Reviewing changes to a minibinder against RimP

The target was the ribosome maturation factor RimP from a Rhodobiaceae bacterium, possibly just one domain of the protein. The site was a largely helical surface, and the binder was a 70-residue helical miniprotein.

Target sequence: MSESFNHLIAPDIANNTFTKLQGIFEDIQYDLVRIKIRGGKKKNIQILAEKQDFTMSIKDCEKLSKILKFYFDNNESEFENYALEISSPGIERPLTREQDFETWSENRISVHAASQNVLPVKFDAMLKGYSEKGVKIEVLNKDTKVFDTFYLKPNQIKEVKIRWINKEIPTVRRIQS

Starting binder: DEEELYEKMLEFMKKVEKILKEAGNPKLLRKFRRLWSKFKSFFKSHGDDKSIAIRITMRLLKDILRKVKQ

Backbone model:
Amino acid sequence: MSESFNHLIAPDIANNTFTKLQGIFEDIQYDLVRIKIRGGKKKNIQILAEKQDFTMSIKDCEKLSKILKFYFDNNESEFENYALEISSPGIERPLTREQDFETWSENRISVHAASQNVLPVKFDAMLKGYSEKGVKIEVLNKDTKVFDTFYLKPNQIKEVKIRWINKEIPTVRRIQS
Amino acid sequence: DEEELYEKMLEFMKKVEKILKEAGNPKLLRKFRRLWSKFKSFFKSHGDDKSIAIRITMRLLKDILRKVKQ
Repeated sequence: MSESFNHLIAPDIANNTFTKLQGIFEDIQYDLVRIKIRGGKKKNIQILAEKQDFTMSIKDCEKLSKILKFYFDNNESEFENYALEISSPGIERPLTREQDFETWSENRISVHAASQNVLPVKFDAMLKGYSEKGVKIEVLNKDTKVFDTFYLKPNQIKEVKIRWINKEIPTVRRIQS
Repeated sequence: DEEELYEKMLEFMKKVEKILKEAGNPKLLRKFRRLWSKFKSFFKSHGDDKSIAIRITMRLLKDILRKVKQ
């Protein structure tokens, strides 16, 4: 069974709806980082998006909003009553896509794991990349005072975010053609 | 180039309308005609990249056509 990062991008969205939305983003120059849908009768749709150079201006947000409103207003049944919020990911950005774990490697992260095991449900780590073994992280072992290496499969992760610390600014490992 | 893309889109929309008329599904035909009207408005108002208006509309049209074949 293939390992999927879809639940990190769209934690509260049915698979069919998510697939259609990914198709829209393939046709435009904005990348979907995360979408959350909340609310009851009136849905609040929150979208984190960016351009391939990791920028997202106010004008970009307005342009993407027009595109998505056109789509949602003409998508028959799922989005009749909604509010749409679009923004950039921010400094403590969520890591949600396979390439994010290489792009943002060598940064401190906060991890919300799916279940408690050897590691607690919530902890800090150093991101070291991604491989077939999963997301590679290093965590300080307080007993031995050395860093232990762990690999997390996508299904073991509920959320990963860059963790900003005053003395260091997160860096990007650019992967661009 | 934009005018060529627009004309090709209108040709395709005419073909879709014919399919929907022959399918005898008035709900889908009505939905299609609303989309056609909104596409024209969206295309005229979208200043930076009119090809995006076409691409998004094509996806919506394909969804409508998929429902005809169900």

On the target, Ile24, Ile28, Ile67, Phe70 and Tyr71 formed a hydrophobic patch, bordered by Lys20, Gly23, Asp27, Lys63, Lys66, Asn74, Asn75 and Glu76. The binder faced it mainly with its second and third helices. All structures and effects on binding here were computed from predictions of the interface, and none was measured. Each mutant was compared with the parent sequence, meaning the best design up to that point.

L60H had a strongly negative predicted effect. Leu60, on the binder's third helix, had rested against the target's Tyr71 and Asn74, and with histidine there the binder could not be placed reliably. A polar ring was probably a poor substitute for leucine beside the tyrosine.

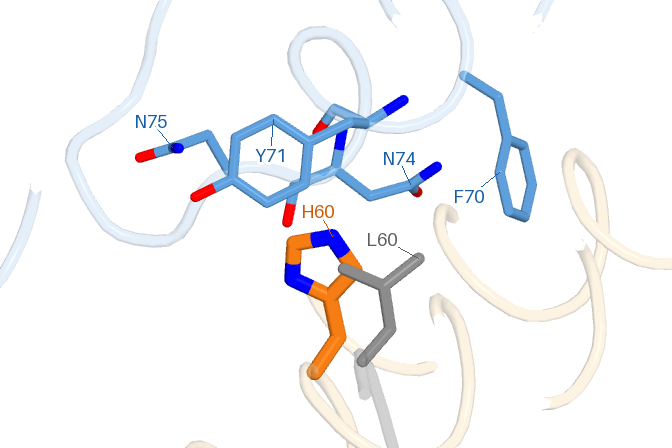
L60H near the target's Phe70, Tyr71, Asn74 and Asn75, with the old side chain in gray, the new one in orange and target residues in blue. The close-ups each come from a single predicted structure, whose polar contacts are dashed; the description keeps to bonds found in a majority of the models.

For L35V+R55L+L60A, the predicted effect was also strongly negative. In the parent sequence, Leu35 on the second helix touched the target's Asn74, Arg55 on the third hydrogen-bonded to the backbone of its Asp27, and Leu60 met its Tyr71. The mutant had no dependable binding position. Shortening both leucines and removing the hydrogen-bond donor could each have contributed.

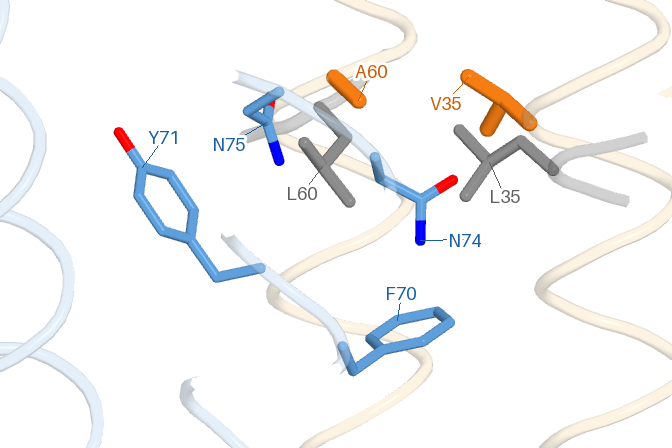
L60A and L35V with the target's Phe70, Tyr71, Asn74 and Asn75.

I56V was predicted to be about neutral. The binder's Ile56 lay at the center of the patch, against the target's Ile24, Ile67, Phe70 and Tyr71, whereas valine kept only Phe70. The lost contacts did not explain the even result, though valine did preserve a branched, nonpolar side chain. The parent sequence was retained.

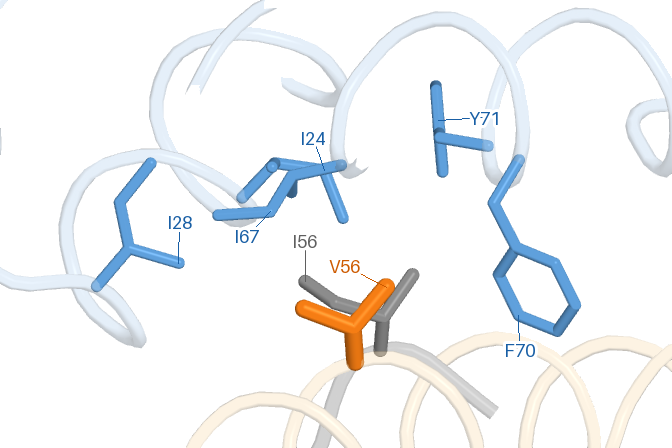
I56V among the target's Ile24, Ile28, Ile67, Phe70 and Tyr71.

F42K produced a large negative predicted effect. Phe42, on the binder's second helix, had covered the target's Ile67 and Phe70, and the lysine mutant docked only uncertainly. Losing the aromatic cover was a likely cause, perhaps compounded by a positive charge near the target's Lys66.

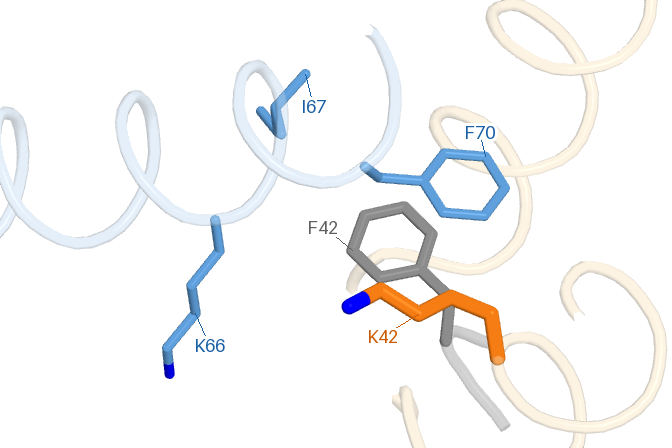
F42K beside the target's Lys66, Ile67 and Phe70.

The prediction for K31Y+F42N was strongly negative as well. Lys31, on the binder's second helix, had formed a salt bridge with the target's Glu76. Tyrosine could not supply that charge, asparagine was a small, polar replacement for Phe42, and no trustworthy complex emerged. The position 42 change fitted the preceding result, but its share could not be separated.

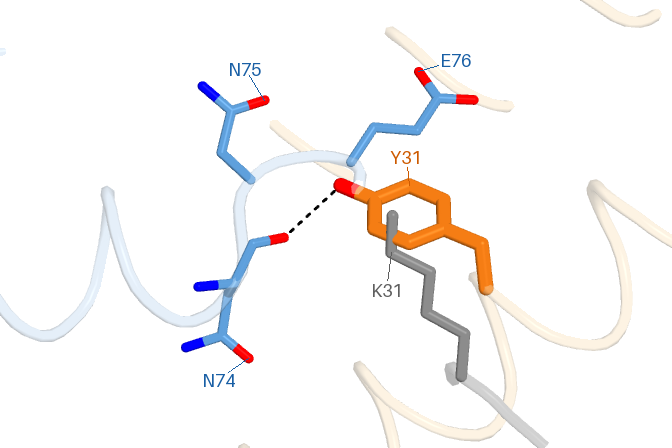
K31Y near the target's Asn74, Asn75 and Glu76.

K31A+D48E came out roughly neutral in the prediction and was not kept. The binder's Ala31 only grazed the target's Glu76, and its Lys67 also lost a salt bridge there, but its Arg34 formed a new one. In the binder's loop, Glu48 did not maintain the salt bridge from Asp48 to the target's Lys63. These peripheral charge pairs appeared replaceable or dispensable.

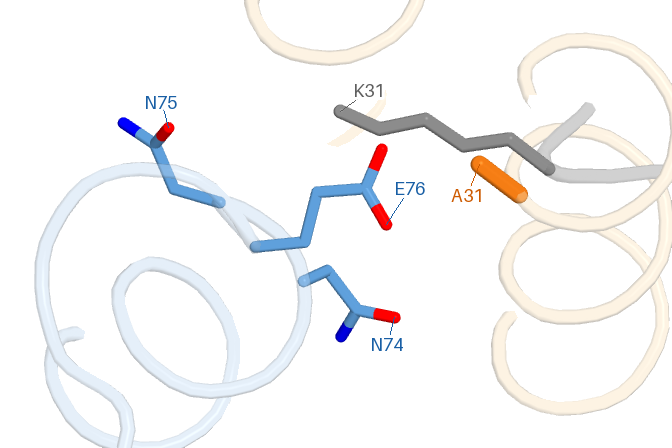
K31A with the target's Asn74, Asn75 and Glu76.

With L60K, the predicted effect was strongly negative. The leucine's contacts with the target's Tyr71 and Asn74 gave way to an unresolved binding position. As with histidine, the likely problem was a polar group in a place suited to a hydrophobic one.

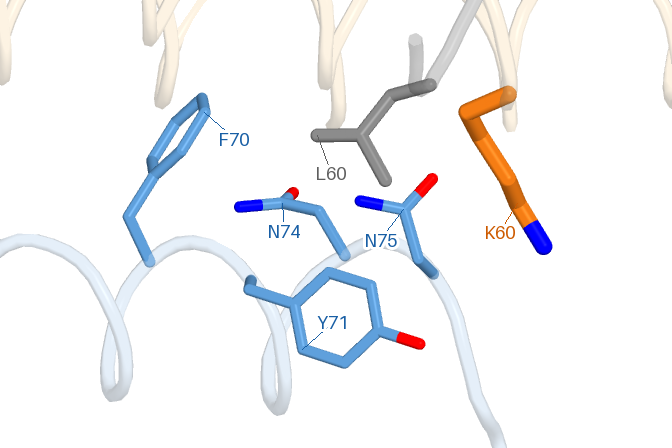
L60K facing the target's Phe70, Tyr71, Asn74 and Asn75.

R59E had a negative predicted effect. Arg59, on the binder's third helix, had lain along the target's Gly23 and Ile24, hydrogen-bonded to the Gly23 backbone and formed a salt bridge with Asp27. Glutamate merely brushed the target's Lys20. The binder's Asp49 and Ile52 found new contacts, while its Ile56 lost the target's Ile67. An acid that could not donate the hydrogen bond, and would repel Asp27, plausibly shifted the helix.

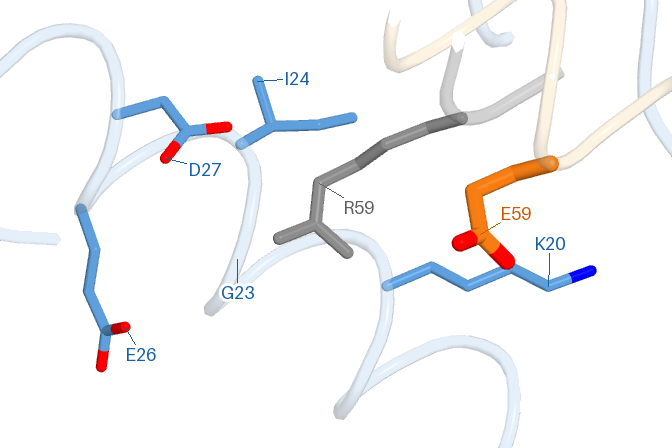
R59E near the target's Lys20, Gly23, Ile24, Glu26 and Asp27.

F39Y was strongly negative in the prediction. Phe39, on the binder's second helix, had only marginal contact with the target's Phe70, yet the tyrosine mutant could not be positioned with confidence. That contact hardly explained the result, and the added hydroxyl may instead have disturbed the binder's own core.

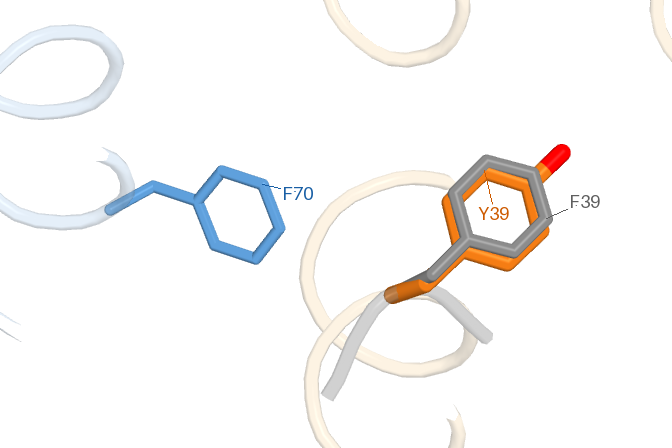
F39Y beside the target's Phe70.

K31E+I52T+L60M left predicted binding essentially unchanged and was set aside. The binder's Glu31 lost the salt bridge to the target's Glu76, as did its Lys67. Thr52 only skimmed the target's Ile28 and Ile67, which Ile52 had covered, and the binder's Ile56 lost Tyr71. However, Met60 kept the target's Tyr71 and Asn74 and added Phe70, while the binder's Leu35 and Ser45 gained hydrogen bonds involving backbone atoms, with Asn74 and Lys66 respectively. Gains may have offset losses, and methionine's long, nonpolar chain seemed acceptable at position 60.

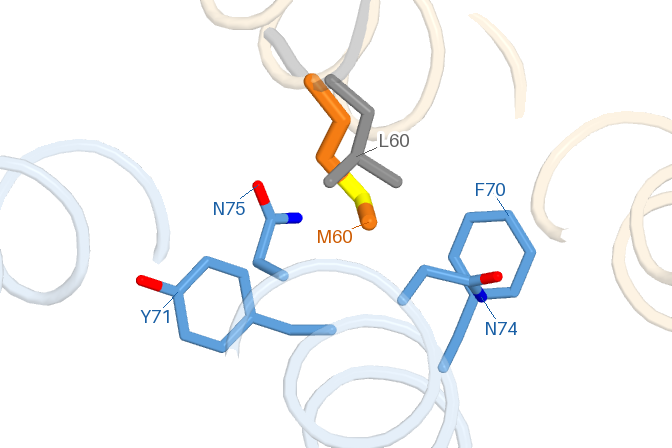
L60M with the target's Phe70, Tyr71, Asn74 and Asn75.

The predicted effect of F42A was negative. Alanine removed the ring that had covered the target's Ile67 and Phe70, and the binder's placement became uncertain. Because alanine added no charge, this suggested that the large hydrophobic side chain itself mattered, with the charge of lysine possibly an extra cost.

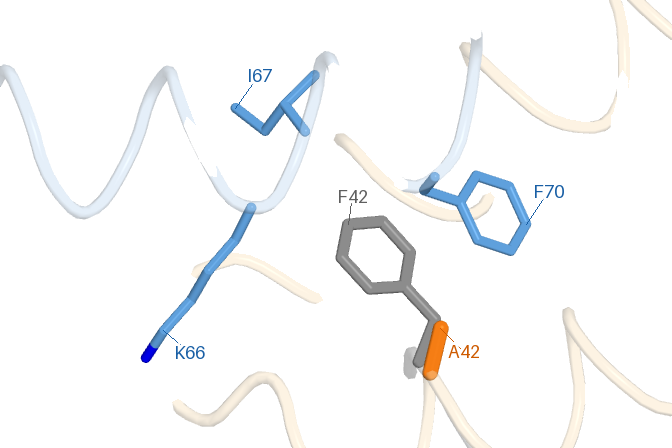
F42A near the target's Lys66, Ile67 and Phe70.

R55K+R59H had a positive predicted effect and became the parent sequence. The binder's Lys55 stayed against the target's Asp27 without the backbone hydrogen bond of Arg55. His59 kept the contacts with the target's Gly23 and Ile24, including the hydrogen bond to the Gly23 backbone, and exchanged the Asp27 salt bridge for a hydrogen bond. A compact donor may have fitted well over the glycine, although neither change was tested alone.

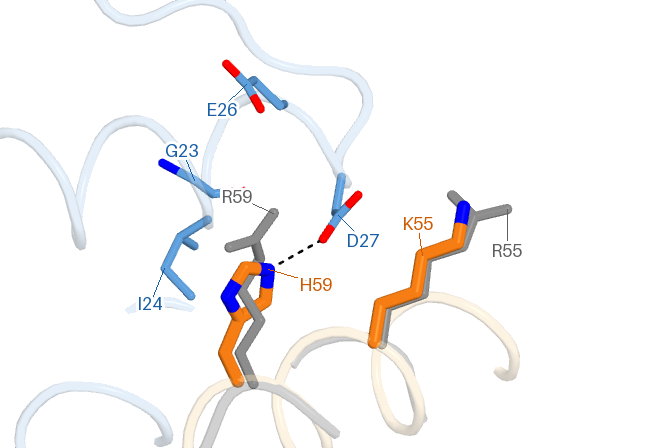
R59H and R55K along the target's Gly23, Ile24, Glu26 and Asp27.

For K31L+D63S, the prediction was strongly negative. In the new parent sequence, the binder's Lys31 only brushed the target's Asn74 and Glu76, and leucine lay more closely against Glu76. On the binder's third helix, Ser63 lost the salt bridge from Asp63 to the target's Lys20, though a like-charge approach between the binder's Arg66 and Lys20 also disappeared. Position 31 had tolerated other changes, so the lost salt bridge was the likelier, but unproven, cause.

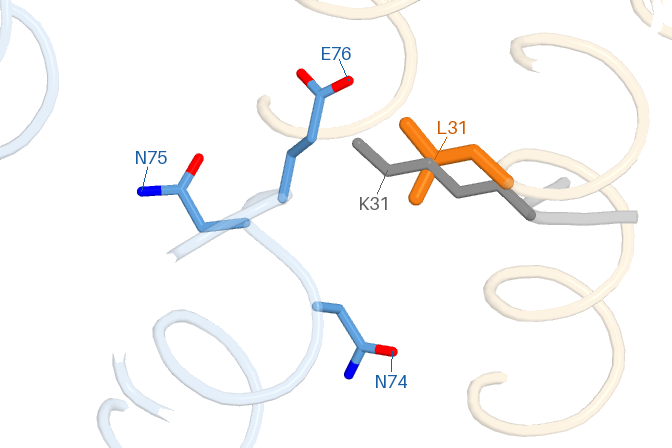
K31L beside the target's Asn74, Asn75 and Glu76.

S45N+T57S gave a large negative predicted effect. Neither serine nor asparagine at binder position 45 held a lasting contact with the target, and both threonine and serine at position 57 only grazed its Phe70. The contacts offered no explanation, leaving an effect on the binder's own structure as one possibility.

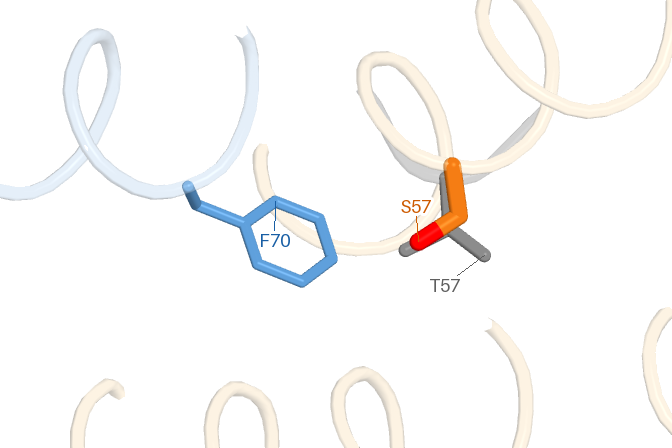
T57S near the target's Phe70.

K31R+K38S+I56V was positive in the prediction, and all three changes were carried forward. The binder's Arg31 settled against the target's Glu76. On the second helix, Lys38 had only skimmed the target's Phe70, Asp73 and Asn74, whereas the shorter Ser38 met Phe70 and hydrogen-bonded to Asn74. Val56 kept the target's Ile24, Phe70 and Tyr71 but lost Ile67. Like charges also drew close, the binder's Asp63 to Glu76 and its Lys67 to Lys20. Since I56V alone had been neutral in an earlier background, the other changes were the likelier source of the gain.

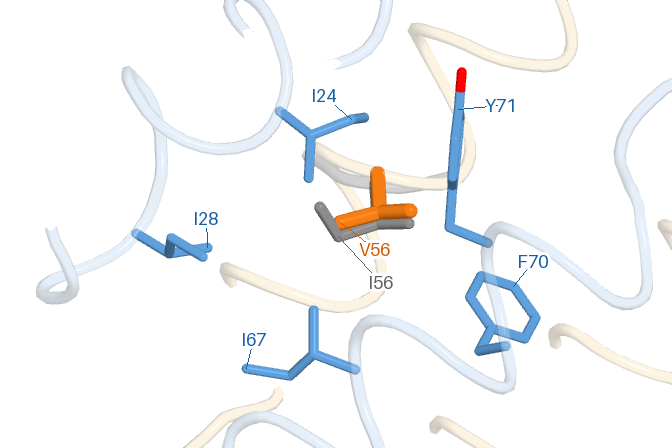
I56V with the target's Ile24, Ile28, Ile67, Phe70 and Tyr71.

D49L had a positive predicted effect and was kept. Asp49, in the binder's loop, had formed a salt bridge with the target's Lys63. Leucine instead lay against the target's Lys63, Lys66 and Ile67, while the binder's Leu35 and Ser38 lost contact with Phe70 and its Phe42 with Ile67. Covering the isoleucine and the nonpolar stems of the lysines was apparently worth more than an exposed charge pair.

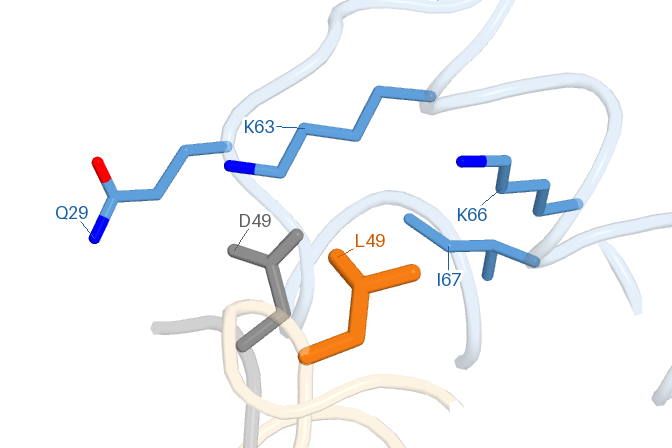
D49L near the target's Gln29, Lys63, Lys66 and Ile67.

That mutant was the best design overall, carrying K31R+K38S+D49L+R55K+I56V+R59H. Its modelled interface was confident, and its predicted binding was far better than that of the starting binder.

Final binder: DEEELYEKMLEFMKKVEKILKEAGNPKLLRRFRRLWSSFKSFFKSHGDLKSIAIKVTMHLLKDILRKVKQ

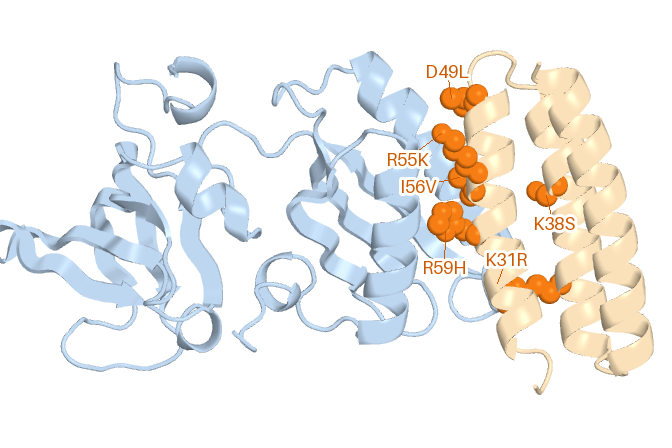
The final complex, with the target in pale blue, the binder in pale orange and side chains that differ from the start as orange spheres.

The predictions favored hydrophobic cover of the target's central patch: phenylalanine at binder position 42 over Phe70, leucine or perhaps methionine at 60 against Tyr71, valine or isoleucine at 56, and leucine at 49 reaching Ile67. The binder's Ile52 and Leu35 completed this surface in the final design. Around it, they favored a hydrogen-bond donor such as histidine at 59 for the target's Gly23 and Asp27, alongside lysine at 55, and probably serine at 38 for Asn74 and aspartate at 63 for Lys20. Arginine at 31 paired with the target's Glu76, but that position appeared permissive. The predictions argued against small or polar residues at binder position 42, polar or charged ones at 60, an acid at 59, tyrosine at 39 and the combination S45N+T57S, even though positions 39, 45 and 57 had little contact with the target.